The target is alcohol dehydrogenase 2 from Pseudomonadota.

Target sequence: MGATAFQKGLGGMHALAHPIGALFDSHHGMTNATLMPYVLAFNQSAIEQRIARLAAYMGLPDASFEGFLQFVLRLRALVGVPHTLGELGVDATRSDEIAEMAVQDPSAGGNPIRFDLSAAKQILAKAFAGVIG

Starting nanobody, numbered sequentially along the chain: EVQLVESGGGLVQPGGSLRLSCAASGFTQIIDYMAWFRQAPGKEREFVAESDRRGLPAYGASVVGRFTMSRDDSKNTVYLQMNSLRAEDTAVYYCAALRLLRGGRWEVYWGQGTLVTVSS

Predicted starting complex, target first:
């Protein structure tokens, strides 16, 4: 799928997925898929034009960042990916622990926008709340 | 309750064509997207096509240029015209309907599927 081809450039997604997998024994691919829309939204300012070009290449009717984001959300729903981290089985009370582990993860440096503790906490808060953007 | 009924599957020779239909029925609801997926034996479900309410489609890379999706909103029915069929197109084809809920959550309904076999 076109959506998965670029995910290696989303270091914050992988950096968060590693501690979540370690703490809650969750499937790595499912964890990444659950996090992806929130990480995309966080990184929007750095990747917007690249994502719009991808959407156009894929032939999406709305060839924009928002169009791609909604496509990812539809695809996730179709294949049964949980909308929130809580639905994935992640304990929200350990959010600060997850964020601290994530910023020390080797993948953290590969995120388009600087992935510091504040970024990790913002992404986690949105992913628990189910608020995209 | 939304029900999705696929039809039009069957046996066809390589290079042939088939047209699949998917009729949505049940309680009146806005259906924001309709989609086609397929699942070959031993493989995961693969995205084939989707269309919004305006009928503007998007396609999976493996079928672009060969398959055409169309939508009849007056009947909540979508079609998949499959041309230049190949052995690798053999699969159960599933229809899906998607509704956008608040908070960016999508609700999904699946049909039961229709078998397409491409074989000499």
């Amino acid at each position: 799928m076109g959506a998965t081809a670029f995910q290696k450039g989303l270091g914050g997604m992988h950096a968060l997925a590693h501690p979540i997998g370690a703490l809650f024994d969750s499937h790595h691919g499912m964890t990444n898929a659950t996090l992806m829309p929130y990480v995309l939204a966080f990184n929007q300012s750095a990747i917007e034009q690249r994502i719009a070009r991808l959407a156009a290449y894929m032939g999406l009717p709305d060839a924009s960042f928002e169009g791609f984001l909604q496509f990812v959300l539809r695809l996730r729903a179709l294949v049964g990916v949980p909308h929130t981290l809580g639905e994935l089985g992640v304990d929200a009370t350990r959010s600060d622990e997850i964020a601290e582990m994530a910023v020390q993860d080797p993948s953290a440096g590969g995120n388009p926008i600087r992935f510091d503790l504040s970024a990790a906490k913002q992404i986690l808060a949105k992913a628990f709340a189910g608020v995209i953007g | 309750e939304v029900q999705l009924v696929e039809s039009g599957g069957g046996l066809v020779q390589p290079g042939g064509s088939l047209r699949l239909s998917c009729a949505a029925s049940g309680f009146t609801q806005i259906i924001d997207y309709m989609a086609w997926f397929r699942q070959a034996p031993g493989k995961e479900r693969e995205f084939v096509a989707e269309s919004d309410r305006r009928g503007l489609p998007a396609y999976g890379a493996s079928v672009v240029g060969r398959f055409t999706m169309s939508r009849d909103d007056s009947k909540n029915t979508v079609y998949l015209q499959m041309n230049s069929l190949r052995a690798e197109d053999t699969a159960v084809y599933y229809c899906a309907a998607l509704r956008l809920l608040r908070g960016g959550r999508w609700e999904v309904y699946w049909g039961q599927g229709t078998l397409v076999t491409v074989s000499s």

All structures and binding outcomes described here come from computation, and none was measured in an experiment.

## Variant 1: V108L

V108L, in the binder's CDR3, sent computed binding sharply down. Valine had packed against A77 and L78 on a target helix, whereas leucine left the nanobody without a reliably modelled pose. Leucine is just as hydrophobic but reaches farther, so the site may have lacked room for it. The starting design remained the template, the best design so far and the basis for the next change.

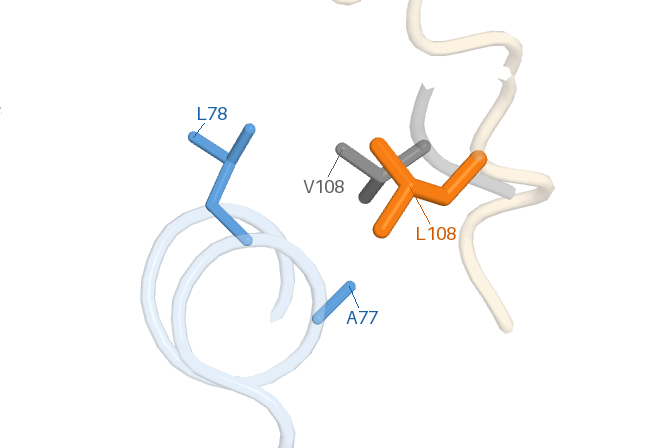
V108L beside target A77 and L78, with the old side chain in gray, the new one in orange and target residues in blue. Here and below, any dashes link polar atoms that lie close in one sampled model; the text counts only contacts that most of the models share.

## Variant 2: R105H

Also in CDR3, R105H was predicted to impair binding severely. Arginine had rested against the target's H83 and formed a salt bridge with its E87. With histidine, the complex could not be modelled with confidence. Histidine is shorter and mostly uncharged at neutral pH, which probably made it a poor partner for the glutamate. The template kept R105.

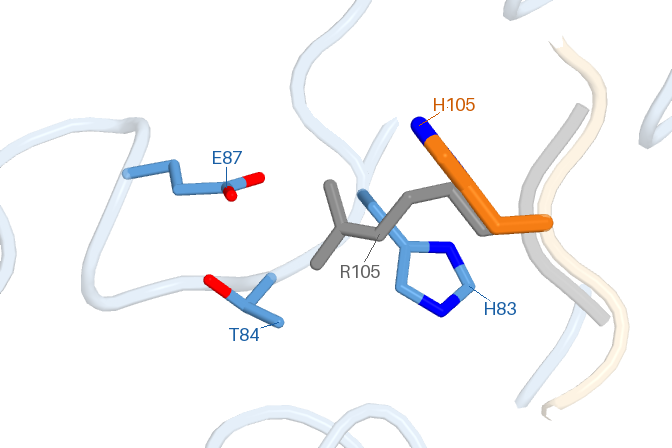
R105H with target H83, T84 and E87.

## Variant 3: R54T

Computed binding went down with R54T in CDR2, and the change was dropped. Neither arginine nor threonine made a lasting contact with the target, but the binder's framework residue F47 lost its packing against target F71. The effect may have been indirect, perhaps through the shape of the loop.

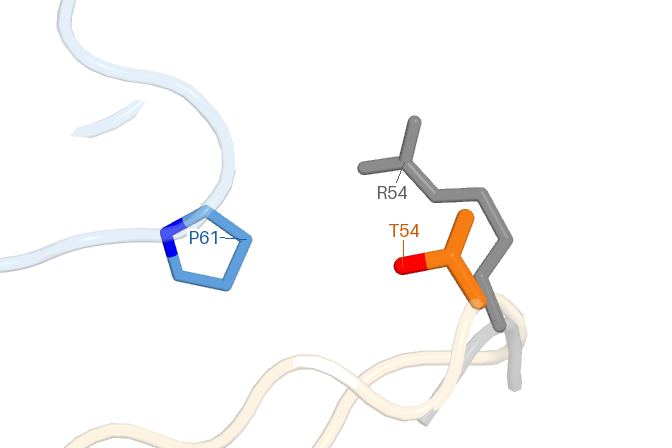
R54T near target P61.

## Variant 4: V108Y

Placing tyrosine in CDR3 with V108Y caused a steep fall in computed binding. Valine's fit against target A77 and L78 gave way to a complex with no dependable pose. Like the leucine result, this suggested that a larger side chain was hard to accommodate here, and valine stayed.

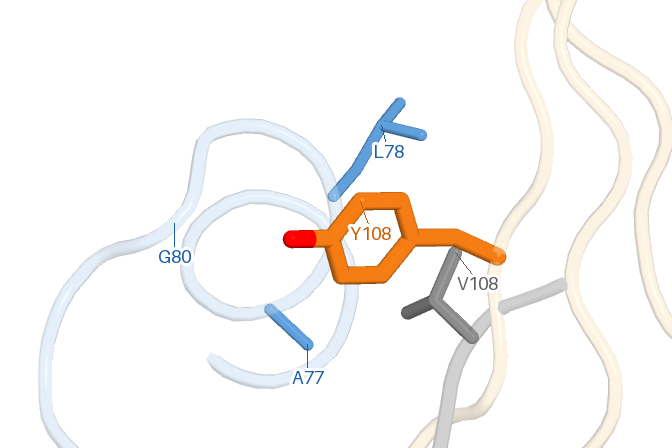
V108Y with target A77, L78 and G80.

## Variant 5: G103N

G103N, in CDR3, was predicted to improve binding and became the template. The glycine backbone had hydrogen-bonded to target H83, while asparagine had no persistent target contact. Elsewhere, binder D52 began to pack against target P61, and binder Y33 lost its hydrogen bond to target R74. These contacts did not readily explain the gain. Replacing a flexible glycine may have favored a useful loop conformation.

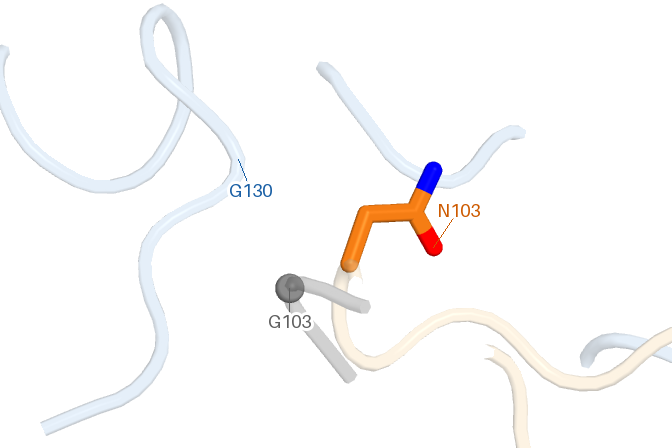
G103N with target G130.

## Variant 6: A35I

With A35I in CDR1, computed binding went down. Alanine had only grazed target L78, and isoleucine packed against it, but the nanobody shifted. Binder E50 lost both its packing on target F71 and its salt bridge to target R74, and binder D52 left target P61. The added bulk seemed to buy one contact at the expense of others, so A35 was retained.

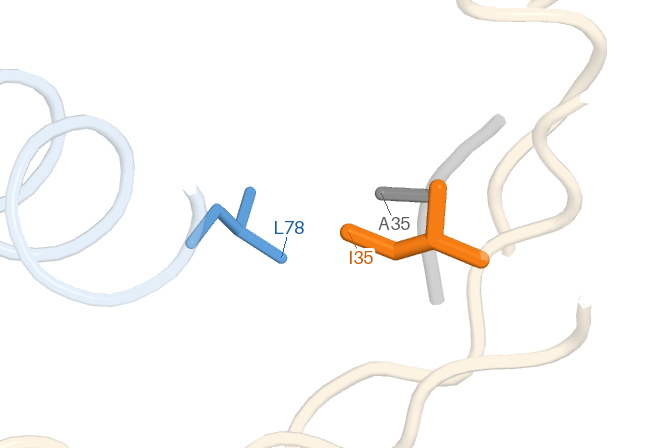
A35I beside target L78.

## Variant 7: D52W

The CDR2 change D52W was predicted to impair binding greatly. Aspartate had lain against P61 in a target loop, but the tryptophan variant could not be placed on the target with any certainty. Its large double ring may have been too much for the space. The template was unchanged.

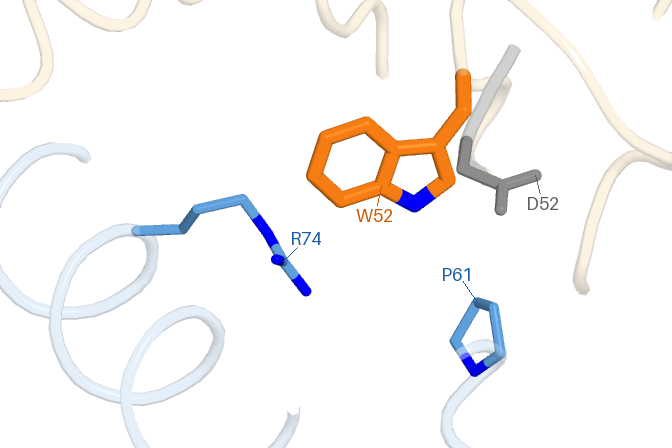
D52W with target P61 and R74.

## Variant 8: D52T

Computed binding also dropped steeply with D52T, which was discarded. Threonine barely reached target P61, where aspartate had packed. Binder L56 lost its own contact with that proline, and binder E50 parted from target F71 and R74. Because threonine is small, bulk alone could not account for both results at this position. Aspartate may have helped organize CDR2 so that its neighbors met the target.

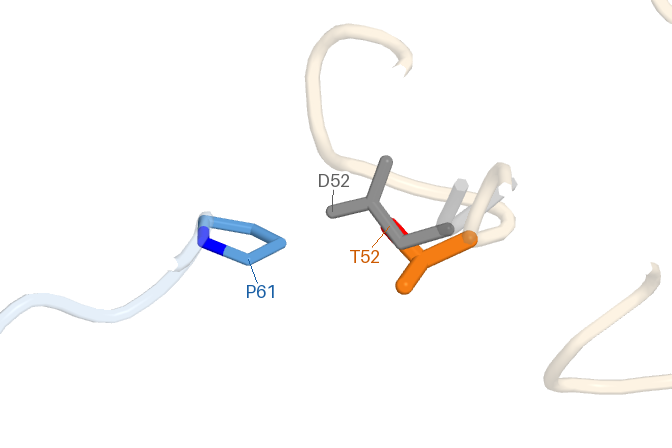
D52T beside target P61.

## Variant 9: R105Y

R105Y in CDR3 brought computed binding far down. Tyrosine preserved the packing against target H83, but offered target E87 a hydrogen bond in place of arginine's salt bridge. Binder Y33 regained its hydrogen bond to target R74, without rescuing the variant. Together with the histidine result, this pointed to positive charge as an important part of arginine's contribution. R105 stayed.

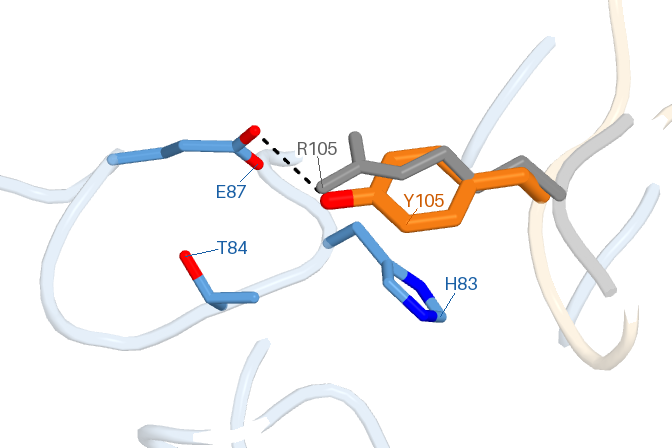
R105Y with target H83, T84 and E87.

## Variant 10: L98I

L98I, another CDR3 change, was predicted to impair binding heavily and was not kept. Leucine had packed against target R74 and L78, and isoleucine yielded no trustworthy pose. The two are isomers, but isoleucine branches next to the backbone. This site therefore appeared to depend on shape as well as hydrophobicity.

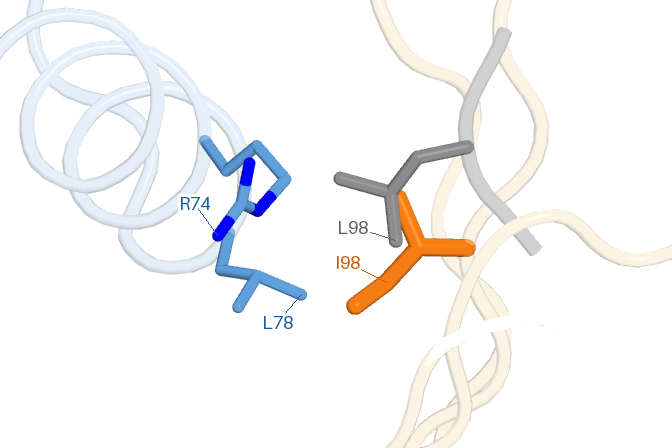
L98I with target R74 and L78.

## Variant 11: V108W

For V108W in CDR3, computed binding fell sharply. Where valine had sat against target A77 and L78, tryptophan left the binding pose unresolved. Leucine, tyrosine and tryptophan had now all behaved alike, consistent with a tight space against the helix. The template kept its valine.

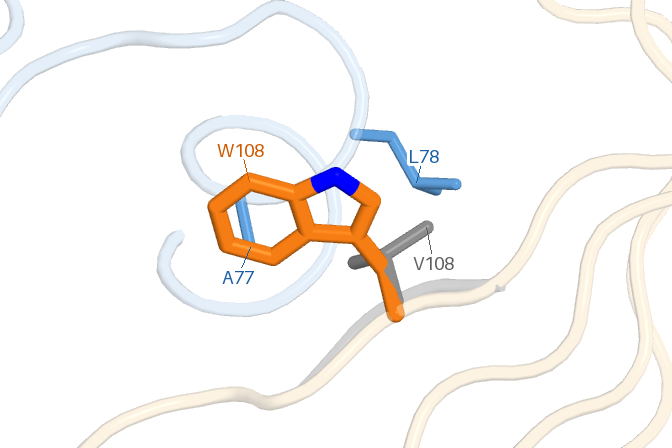
V108W laid onto the earlier design's pose, with target A77 and L78.

## Variant 12: L100V

Shortening a CDR3 side chain with L100V was predicted to impair binding. Leucine had brushed target Q70, and valine made no stable contact. Two hydrogen bonds appeared, from binder Y33 to target R74 and from the backbone of binder N103 to target H83. The contacts thus gave little explanation for the decline, and showed that extra hydrogen bonds need not mean better predicted binding. L100 was retained.

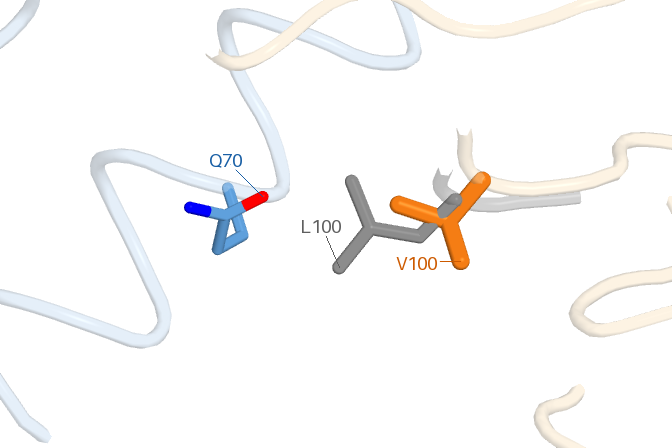
L100V near target Q70.

## Variant 13: L56N

Computed binding went up with L56N in CDR2, and it joined G103N in the template. Asparagine packed against target P61 as leucine had, while binder D52 lost its contact with that proline. No new contact accounted for the improvement. A polar side chain may simply have suited this spot beside a target loop better than a hydrophobic one.

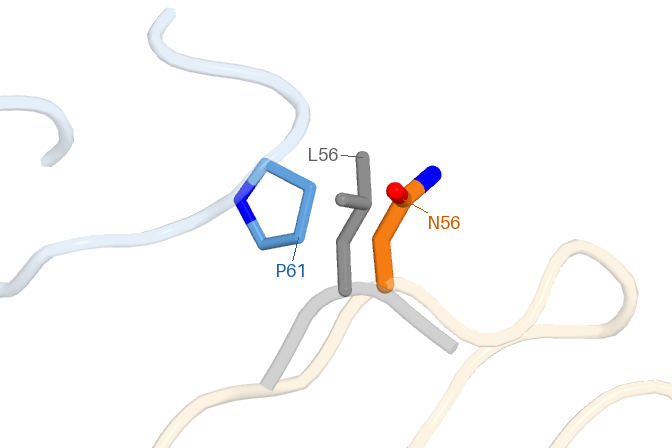
L56N beside target P61.

## Variant 14: Y33F

Y33F in CDR1 left computed binding essentially unchanged. Both rings packed against target R74. The tyrosine in this template was not hydrogen-bonded to that arginine, so removing its hydroxyl apparently cost little. With nothing gained, the template kept Y33.

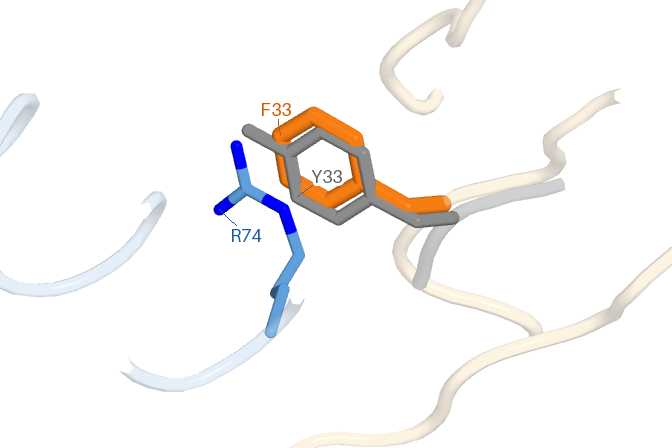
Y33F beside target R74.

## Variant 15: Y33D

At the same position, Y33D was predicted to impair binding severely and was set aside. Aspartate replaced the ring's packing with a salt bridge to target R74, but binder F47 and E50 both lost contact with target F71. Since phenylalanine had been tolerated, the aromatic ring seemed to matter more here than a complementary charge.

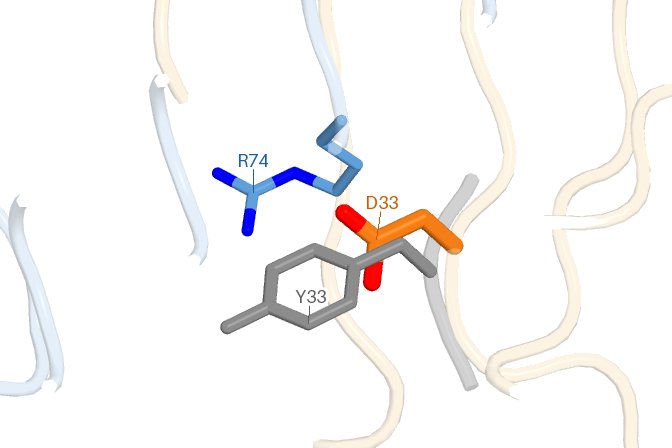
Y33D beside target R74.

## Variant 16: R105Y

Tried on the G103N/L56N template, R105Y again drove computed binding far down. As before, tyrosine packed against target H83 and exchanged the salt bridge to target E87 for a hydrogen bond. The apparent need for a charged partner had survived the change in CDR2, and arginine remained.

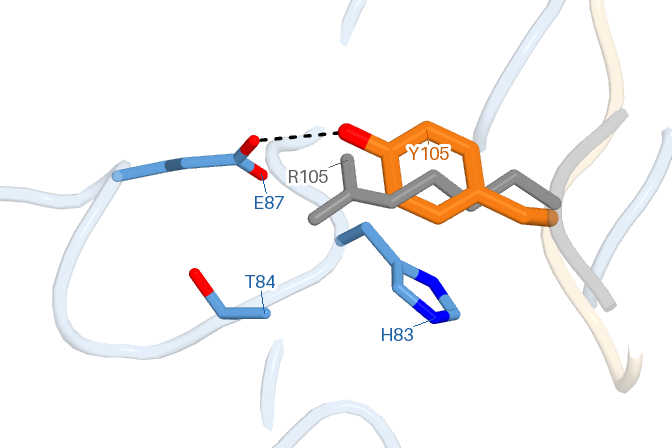
R105Y with target H83, T84 and E87.

## Variant 17: R105H

R105H on that same template produced a large drop in computed binding and was not adopted. Arginine's contacts with target H83 and E87 gave way to an uncertain pose. Both ring substitutions had now fared badly in two backgrounds, strengthening the inference that this site favored a long, positively charged side chain.

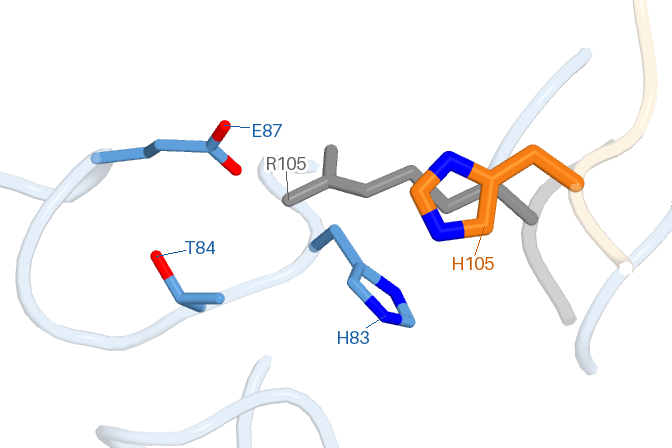
R105H with target H83, T84 and E87.

## Variant 18: A58F

A58F in CDR2 was predicted to improve binding and was carried forward. Alanine had packed only against target L60. Phenylalanine kept that contact and extended to the target's M58, G59 and F71. The ring probably covered a largely nonpolar patch, where a loop lies beside helical residues, that alanine was too small to fill.

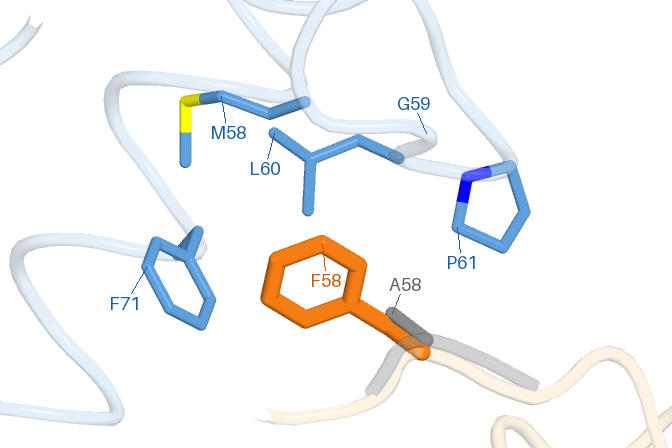
A58F with target M58, G59, L60, P61 and F71.

## The resulting design

The best design overall carried L56N/A58F/G103N. Its computed binding was far above that of the starting nanobody, and its interface was modelled with confidence.

Final sequence: EVQLVESGGGLVQPGGSLRLSCAASGFTQIIDYMAWFRQAPGKEREFVAESDRRGNPFYGASVVGRFTMSRDDSKNTVYLQMNSLRAEDTAVYYCAALRLLRNGRWEVYWGQGTLVTVSS

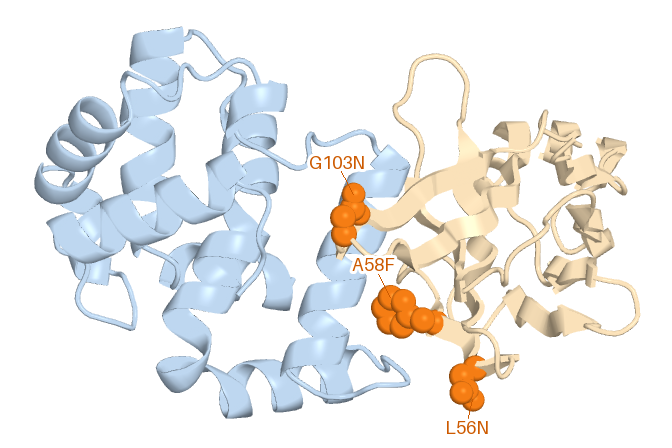
The whole final complex, with the target in pale blue, the binder in pale orange and side chains that differ from the start as orange spheres.

## What the predictions favor

The modelled interface centered on the target helix running from Q70 to V79. Target R74 was held by packing from binder Y33, L98 and W106, a hydrogen bond from Y33 and a salt bridge from E50. Target L78 was covered by binder F37, L98, V108 and W110. Binder W106 also met target Q70 and L73, while binder F47 lay against target L75. E50, W106 and those framework aromatics were never varied, so their importance was inferred from contacts alone.

Against this helix, the predictions favored an aromatic ring at binder position 33, leucine at 98, and compact residues at 35 and 108, namely alanine and valine. On one flank, they favored arginine at 105 to pair with target E87. On the other, they favored phenylalanine at 58 against target M58, G59, L60 and F71, with aspartate at 52 and asparagine at 56. Binder R54, L100 and N103 were also preferred, for reasons the contacts left unclear.

The changes to avoid, by these predictions, were added bulk at binder positions 35 and 108, altered branching at 98, tryptophan or threonine at 52, and loss of the charge at 105 or the ring at 33. A new local contact was a poor trade when it came with the loss of existing contacts around target F71.